Nanobody substitutions against a Ramlibacter heme oxygenase

The target was the biliverdin-producing heme oxygenase from Ramlibacter, possibly just one domain of it: MTGAGPPSIDTLAALRAATAAQHRAIEAQLHLEQLDSRARLAATLQGFDAFLADWEPRVAAALPREDRDWFEAHRRGPWAAQDLQALGAPRLAPRAAPQIGLPCAASAFGSLYVLEGSALGGQVIGRHLRDTLGVTDTDGGRYFTGRGLHTGRLWKEFRERLQARVSTPADIERACHAARSTFEALGEALRETAR

The starting nanobody, numbered sequentially along the chain, was: QVQLVESGGGLVQAGGSLRLSCAASGFTEKVWRMEWYRQAPGKEREGVAGISPLGHGTRYADSVKGRFTISRDNAKNTVYLQMNSLKPEDTAVYYCNVIPMGFIDGVEIYWGQGTQVTVSA

Computed backbone of the complex, before any changes:
Amino acid sequence: MTGAGPPSIDTLAALRAATAAQHRAIEAQLHLEQLDSRARLAATLQGFDAFLADWEPRVAAALPREDRDWFEAHRRGPWAAQDLQALGAPRLAPRAAPQIGLPCAASAFGSLYVLEGSALGGQVIGRHLRDTLGVTDTDGGRYFTGRGLHTGRLWKEFRERLQARVSTPADIERACHAARSTFEALGEALRETAR
Amino acid sequence: QVQLVESGGGLVQAGGSLRLSCAASGFTEKVWRMEWYRQAPGKEREGVAGISPLGHGTRYADSVKGRFTISRDNAKNTVYLQMNSLKPEDTAVYYCNVIPMGFIDGVEIYWGQGTQVTVSA
């Protein structure tokens, strides 16, 4: 239920503000500039793959049917698994993240924000992998390259769905909480593969 | 405020050399990638060269391979383009861009104002 008076708070801006510290922490841990060796690419993909194998079914189940269908059409978890196979690296067991609570649509959208936002740099990261490793979307770069020319459109569609489903202060707080938990769990998965 | 300052352009005879510089400032985060583009009159902007954050990967347009060399000085957030064996078809406005380090919530690409390179026959 939206509020009666002026339009709802910009939900994306609220999510950005609420997760700024977690965002910086994962950036520092991820070390994108070091995705210029095959070993680091494989280790990073292992962390994502293990995380996504648990997370994608859970977030899908928590989304309203229409938004679930949208997510299922564009989810990227299978690309991480495909990349590991192309790189000759084994998949790790799915990594459970029980700290991510998804009791409602607002929480599902907050969690989804983290992974949808991570797709935005794909063409730049894809170019980086090609230039440093000769890796393309068919031989290890599919996950990070991701959505190609559709990146902007899919981000716009996500933002519209987010604002439509998460617009009250209570729902925004639920989304922010889930987003912080999602960043933290992803960070844990990435740290485990950096050993 | 984010600023990109290109320099080193000018008029040169075919076969000559120029060295372009692009200094980036005003960023609150590390600059991830730096690239050179060019735009000749009446043509679309095209990529010329790019360099990865640590300098381990470089890329060149086929038309400039073997003649142009990109390098960077990360302490100064500056990229250089050494252009040798220049040809009249290299005549263009040369632009640098920078891509700040960022993974989530979008990648904003910043562009300089450009520096003119003119190669006379």
């Amino acid at each position: 239920m939206t509020g009666a008076g002026p339009p709802s708070i910009d939900t994306l801006a609220a999510l950005r503000a609420a997760t700024a510290a977690q965002h910086r922490a994962i950036e520092a841990q991820l070390h994108l500039e070091q995705l210029d060796s095959r070993a680091r690419l494989a280790a990073t993909l292992q962390g994502f793959d293990a995380f996504l194998a648990d997370w994608e079914p859970r977030v899908a189940a928590a989304l309203p049917r229409e938004d679930r269908d949208w997510f299922e059409a564009h989810r990227r978890g299978p690309w991480a698994a495909q990349d590991l196979q192309a790189l000759g690296a084994p998949r790790l067991a799915p990594r459970a993240a029980p700290q991510i609570g998804l009791p409602c649509a607002a929480s599902a959208f907050g969690s989804l924000y983290v992974l949808e936002g991570s797709a935005l740099g794909g063409q730049v990261i894809g170019r980086h992998l090609r230039d440093t490793l000769g890796v393309t979307d068919t031989d290890g770069g599919r996950y990070f390259t991701g959505r190609g020319l559709h990146t902007g459109r899919l981000w716009k569609e996500f933002r519209e769905r987010l604002q439509a489903r998460v617009s009250t202060p209570a729902d925004i707080e639920r989304a922010c909480h889930a987003a912080r938990s999602t960043f933290e769990a992803l960070g844990e998965a990435l740290r485990e593969t950096a050993r | 405020q984010v600023q990109l300052v290109e320099s080193g352009g000018g008029l040169v005879q075919a076969g000559g050399s120029l060295r372009l510089s692009c200094a980036a400032s005003g960023f609150t985060e590390k600059v991830w990638r730096m690239e050179w583009y060019r735009q000749a009159p009446g043509k679309e902007r095209e990529g010329v060269a790019g360099i990865s954050p640590l300098g381990h990967g470089t890329r060149y347009a086929d038309s400039v391979k073997g003649r142009f060399t990109i390098s960077r000085d990360n302490a100064k957030n500056t990229v250089y383009l050494q252009m040798n064996s220049l040809k009249p078809e290299d005549t263009a406005v040369y632009y640098c861009n920078v891509i700040p380090m960022g993974f989530i919530d979008g990648v904003e690409i910043y562009w300089g104002q450009g520096t003119q390179v003119t190669v006379s026959a």

Nothing was measured at the bench, so every structure and outcome here is a computed prediction.

Round 1. L54G removed a CDR2 side chain whose partners were unknown, since the starting nanobody could not be placed reliably on the target. With glycine there, binding was predicted to weaken. The variant had no dependable placement either, so contacts could not explain the difference. The starting design remained the running best.

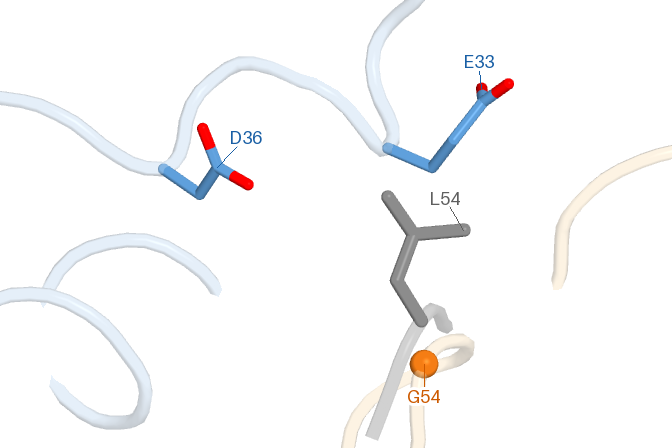
L54G near target E33 and D36, with the old side chain in gray, the new one in orange and target residues in blue. The close-ups each come from a single predicted structure, whose polar contacts are dashed; the text goes by what most predictions agree on, which may be fewer bonds.

Round 2. F103R+D105K put positive charges in place of an aromatic and an acidic residue in CDR3, neither with established contacts. The predicted verdict was an impaired binder. The binding mode stayed uncertain, and neither substitution could be blamed individually. Both were discarded.

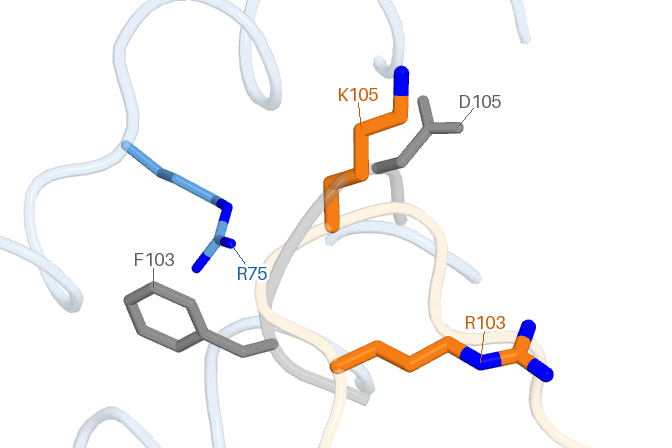
F103R+D105K near target R75, with the old binder overlaid on the new pose.

Round 3. G102E added an acidic side chain at a CDR3 glycine with no known partners. This one was a keeper, predicted to bind better, and it became the running best. The nanobody now had a credible pose, although E102 lay near the like charge of target E27, which hardly explained a gain. Replacing a flexible glycine may have helped the loop settle into one shape.

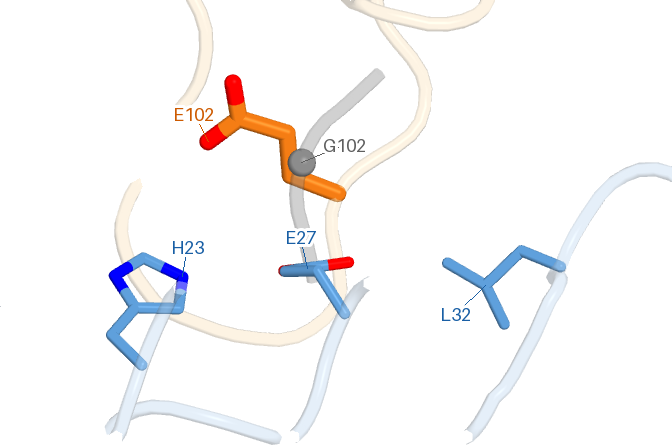
G102E with target H23, E27 and L32.

Round 4. L54N swapped a CDR2 leucine that rested against target E33 for a polar residue of similar size. Predicted binding fell sharply, and the substitution was dropped. The model could no longer place the nanobody with confidence. Perhaps the pose was still fragile enough at this stage to depend on the leucine's contact.

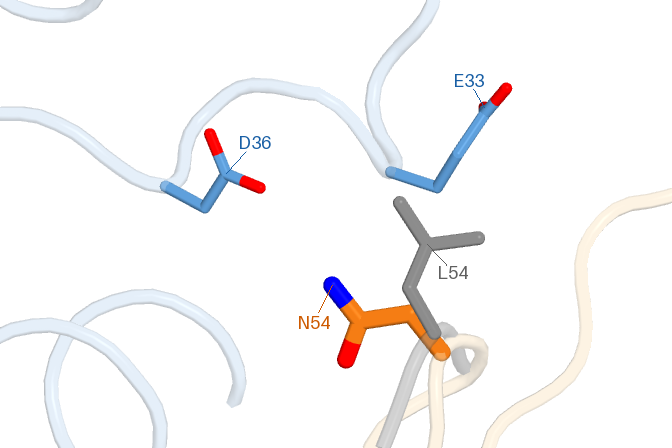
L54N with target E33 and D36.

Round 5. P100T+D105E changed two CDR3 residues: P100 had only grazed target V124, while D105 formed a salt bridge with target R16. The verdict was an improved binder by prediction, and both went into the running best. T100 had no consistent partner. E105 kept the salt bridge, lay against target L120 and W155, hydrogen-bonded to target Y113 and made a main-chain hydrogen bond with target G117. Elsewhere, binder K30 paired with target E33, and binder W32 met target L32 and E33. Glutamate's extra reach was a plausible cause, but removing the proline could also have helped by freeing the loop.

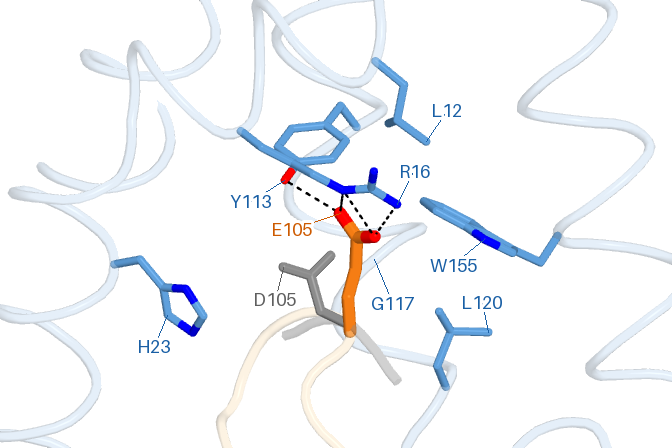
D105E with target L12, R16, H23, Y113, G117, L120 and W155.

Round 6. F103N+I104S made two hydrophobic CDR3 residues small and polar. F103 had nestled among target I26, L30, F48, S118, F183 and L186, and I104 against target H23, Y113, V114, G117, S118 and F183. Their backbones hydrogen-bonded to target E27 and H23, respectively. The pair was a clear drop, predicted to bind far worse. No reliable pose survived, probably because these side chains could neither fill the largely nonpolar pocket nor make up for the water they would shed on entering it.

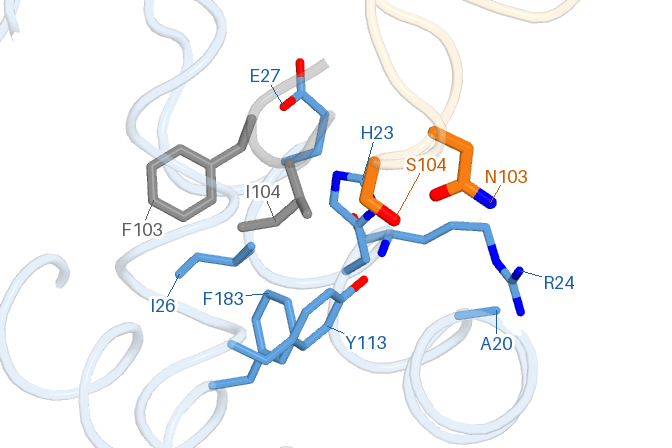
F103N+I104S overlaid on the earlier design's pose, with target A20, H23, R24, I26, E27, Y113 and F183.

Round 7. S52A removed the hydroxyl from a CDR2 serine that lightly brushed target H128 and T132. With alanine in place, binding was expected to weaken, so serine stayed. A52 brushed the same residues, but binder H56 lost its hydrogen bond to target D36, and binder M101 traded target L32 for G121. The cause was unclear, since the contacts at position 52 itself had hardly changed.

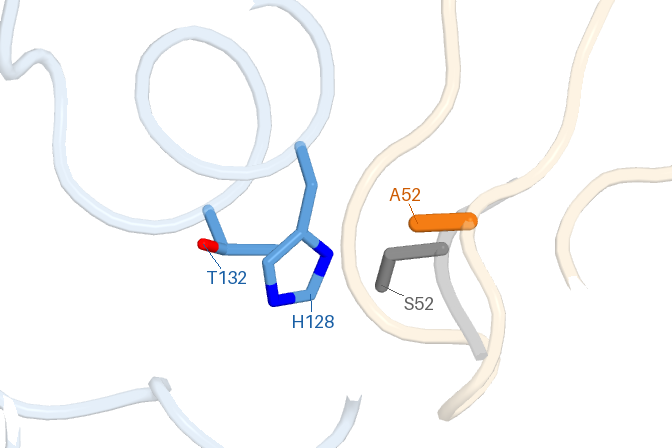
S52A with target H128 and T132.

Round 8. L54N came up again, now on a background where the leucine touched target E33 and Q34. The predicted verdict was an equivalent binder, and the running best was unchanged. N54 found no lasting partner and binder H56 lost its bond to target D36, while binder W32 gained target I125. The contrast with round 4 suggested that the changes in CDR3 had made the leucine dispensable.

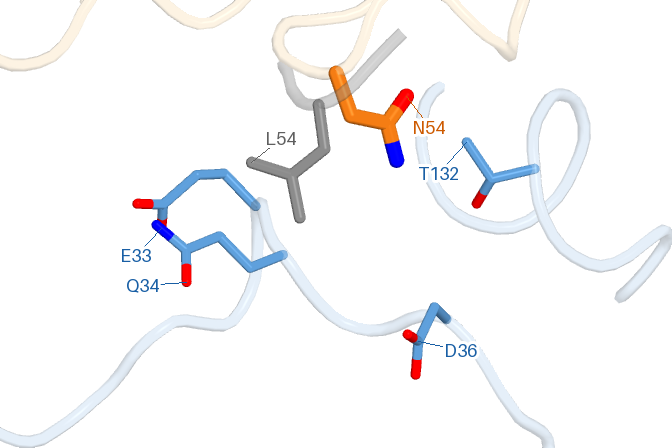
L54N with target E33, Q34, D36 and T132.

Round 9. P53Y put a large aromatic residue in place of a CDR2 proline lying against target E33 and H128. The prediction showed no gain and no loss, and proline was retained. Y53 touched target E33 and Q34, giving up H128, while neighboring binder L54 shifted from target E33 toward D36. This edge of the interface seemed able to accommodate bulk without rewarding it.

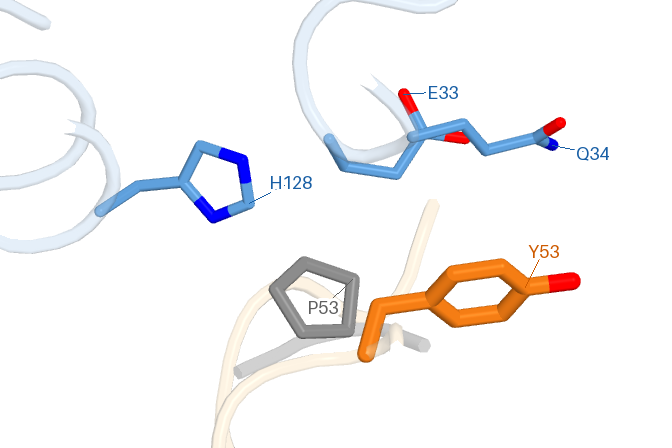
P53Y with target E33, Q34 and H128.

Round 10. F103H changed only the CDR3 phenylalanine seated among target I26, L30, F48, S118, F183 and L186. With histidine there, predicted binding became much weaker, and the substitution was rejected. The nanobody again lacked a trustworthy pose. A ring alone was evidently not enough, as the smaller, polar imidazole was probably a poor match for these hydrophobic walls.

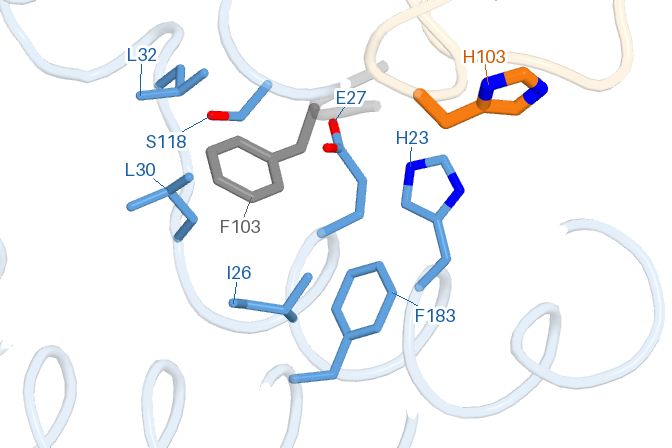
F103H overlaid on the earlier design's pose, with target H23, I26, E27, L30, L32, S118 and F183.

Round 11. S52P+I99F altered the CDR2 serine that skimmed target H128 and T132, along with a CDR3 isoleucine resting on target V124. The verdict was a comparable binder in the model, and neither was kept. P52 made only faint contact with target H128, D131 and T132, as did F99 with target V124 and R127. Binder K30 gained hydrogen bonds to the target backbone while binder H56 lost its bond to target D36, so gains and losses may have canceled.

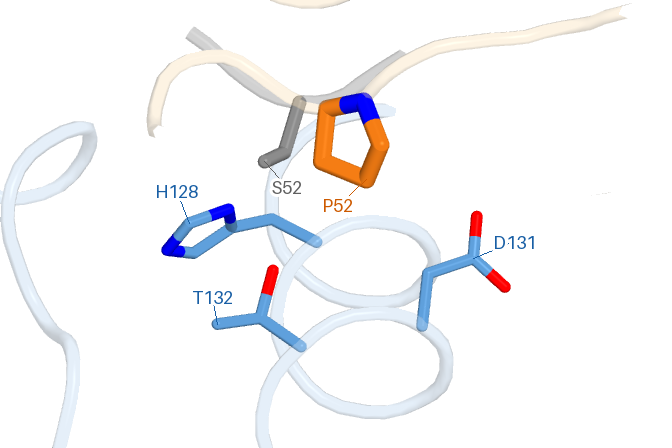
S52P with target H128, D131 and T132.

Round 12. I104V trimmed a methyl group from the CDR3 residue touching target H23, Y113, V114, G117, S118 and F183. It was a keeper, with better predicted binding, and became the running best. V104 preserved the backbone hydrogen bond to target H23 and the packing against Y113, V114, G117 and F183, but no longer pressed on H23 or S118. Binder E105 gained packing against target Y113. The slot was probably a little tight for isoleucine, and valine eased it while staying hydrophobic.

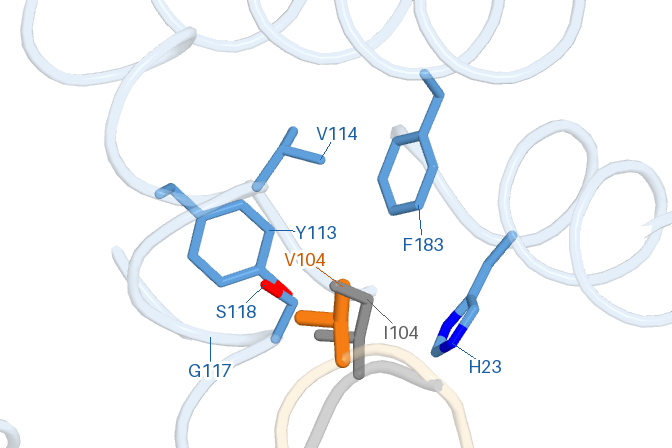
I104V with target H23, Y113, V114, G117, S118 and F183.

Round 13. S52L+F103M replaced the CDR2 serine at the fringe of target H128 and T132, and the CDR3 phenylalanine in the hydrophobic pocket. Together they were predicted to weaken binding severely and were discarded. L52 reached target D131. M103 kept most of the pocket contacts but lost target F183 and the backbone hydrogen bond to target H23. A flexible methionine may have filled the space less well than a flat ring, consistent with round 10, though the leucine could have shared the blame.

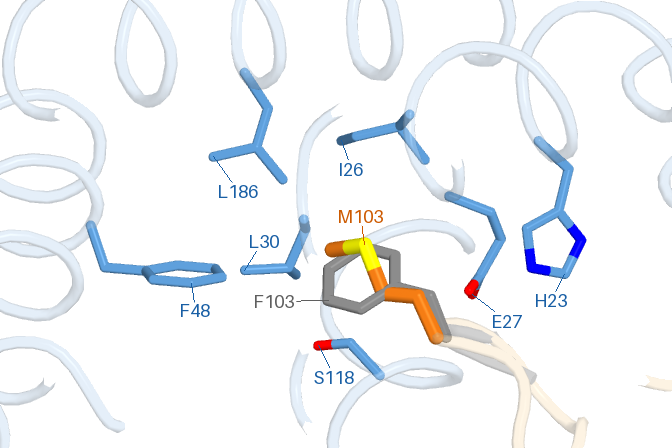
F103M with target H23, I26, E27, L30, F48, S118 and L186.

Round 14. S52T added a methyl group to the serine in glancing contact with target H128 and T132. The predicted verdict was an equivalent binder, so it was not carried forward. T52 sat more firmly against both residues, and binder K30 gained a salt bridge and a backbone hydrogen bond with target E27. Binder L54 came away from target E33, which may have offset those gains.

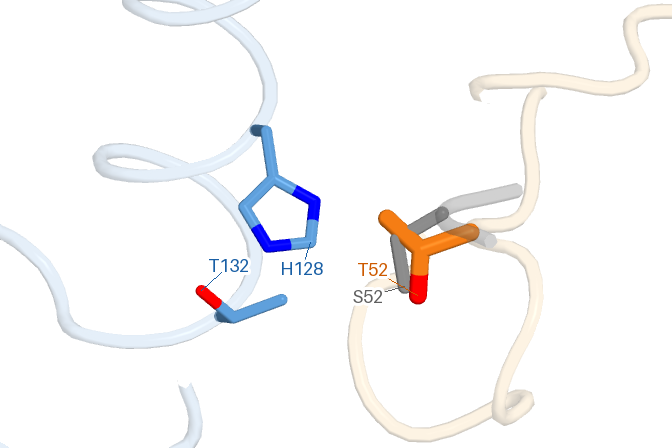
S52T with target H128 and T132.

Round 15. P53S+E102G+I109K spanned CDR2 and CDR3. P53 had leaned on target E33 and H128, E102 had only skimmed target H23 and E27, and I109 had no regular partner. Predicted binding showed neither gain nor loss, leaving the running best as it was. S53 touched target E33 and hydrogen-bonded to its backbone, G102 stayed marginal, and K109 engaged nothing consistently. The glutamate that helped in round 3 seemed less necessary by now, unless the other substitutions masked its loss.

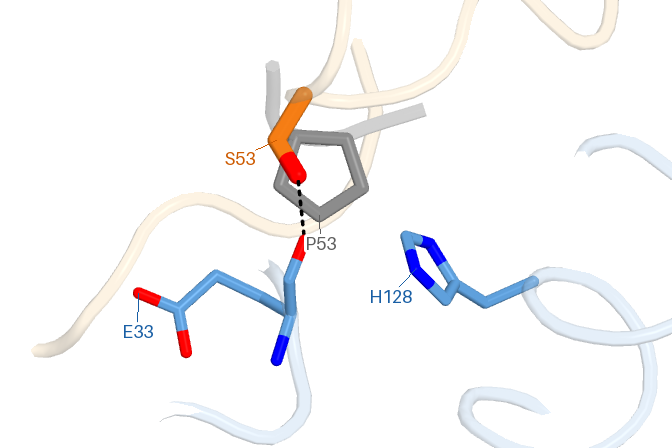
P53S with target E33 and H128.

Round 16. E102G+E105D restored two starting residues in CDR3. E102 had been at the margin of target H23 and E27, whereas E105 engaged target R16, Y113, G117 and W155. With both reverted, binding was expected to weaken, and the glutamates stayed. G102 made the same light contacts, but D105 retained only the salt bridge to target R16. Alongside rounds 5 and 15, this pointed to aspartate being too short, although position 105 was never changed alone.

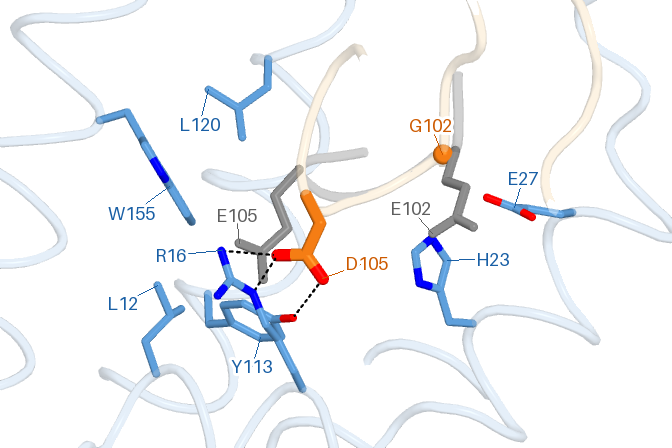
E102G+E105D with target L12, R16, H23, E27, Y113, L120 and W155.

Round 17. S52T+P53V+L54N rewrote a stretch of CDR2 in which S52 grazed target H128 and T132, P53 met target E33 and H128, and L54 met target E33 and Q34. The verdict was a better predicted binder, and all three entered the running best. T52 rested on target H128 and V53 on target E33, while N54 touched target Q34 and hydrogen-bonded to the backbone of target L35. Binder K30 also gained a salt bridge with target E27. Neither S52T nor L54N had helped alone, so replacing the proline may have let the asparagine find its partner, but P53V was not tested separately.

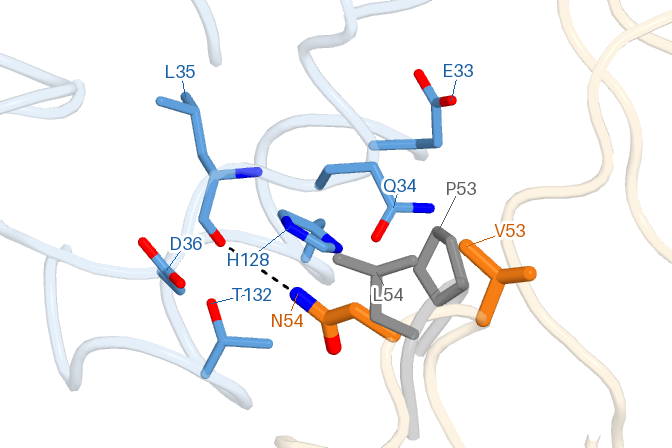
P53V+L54N with target E33, Q34, L35, D36, H128 and T132.

Round 18. M101I put a branched side chain in place of the CDR3 methionine lying along target G121, V124 and I125. It was a drop, predicted to bind worse. I101 held on to target V124 and I125 but lost G121. Binder W32 also lost target V124, and binder K30 lost its hydrogen bond to target H31. The longer, more flexible methionine probably followed this helix surface better.

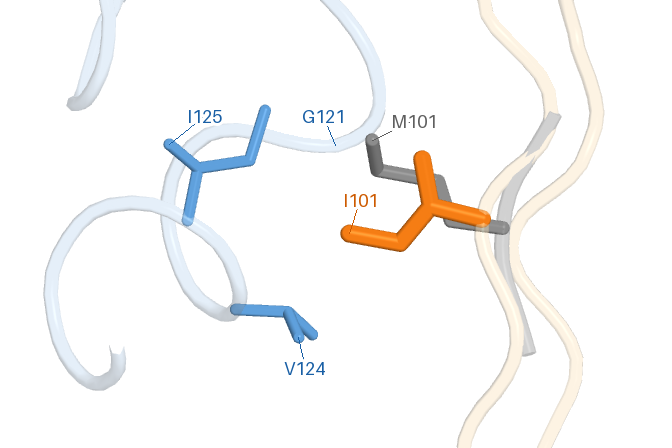
M101I with target G121, V124 and I125.

The best design overall came from round 17 and carried S52T+P53V+L54N+P100T+G102E+I104V+D105E. It had a confidently modelled interface and was predicted to bind far better than the start.

Its sequence was: QVQLVESGGGLVQAGGSLRLSCAASGFTEKVWRMEWYRQAPGKEREGVAGITVNGHGTRYADSVKGRFTISRDNAKNTVYLQMNSLKPEDTAVYYCNVITMEFVEGVEIYWGQGTQVTVSA

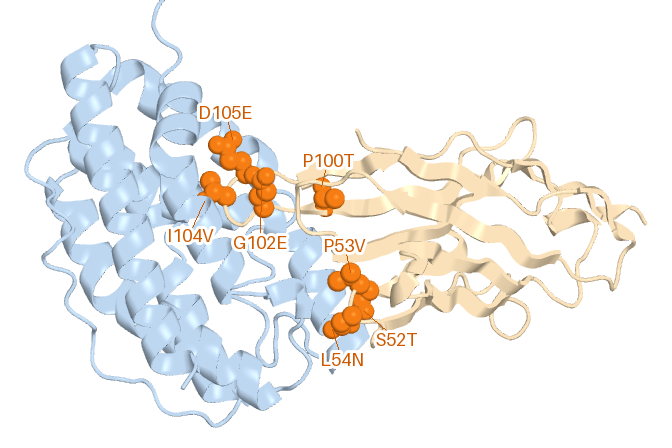
The whole final complex, with the target in pale blue, the binder in pale orange and side chains that differ from the start as orange spheres.

For this target, the predictions favored an interface anchored by CDR3. Binder position 103 did best as phenylalanine, enclosed by target I26, L30, F48, F183 and L186. Position 104 suited a compact hydrophobic valine against target Y113, V114 and G117. Position 105 appeared to need glutamate's charge and length to pair with target R16 while reaching Y113 and W155, and position 101 preferred methionine along target G121, V124 and I125.

Around that core, the model placed binder W32 against target L32, V124, I125 and H128. Binder K30 formed salt bridges with target E27 and E33, binder E35 with target R127, and binder R33 and R59 with target D131, though none of these binder residues was varied. CDR2 depended more on context, with T52, V53 and N54 favored as a set.

The predictions argued against histidine at 103 and branching at 101 and, from combined substitutions only, against methionine at 103, small polar residues at 103 and 104, positive charges at 103 and 105, and a shorter acid at 105.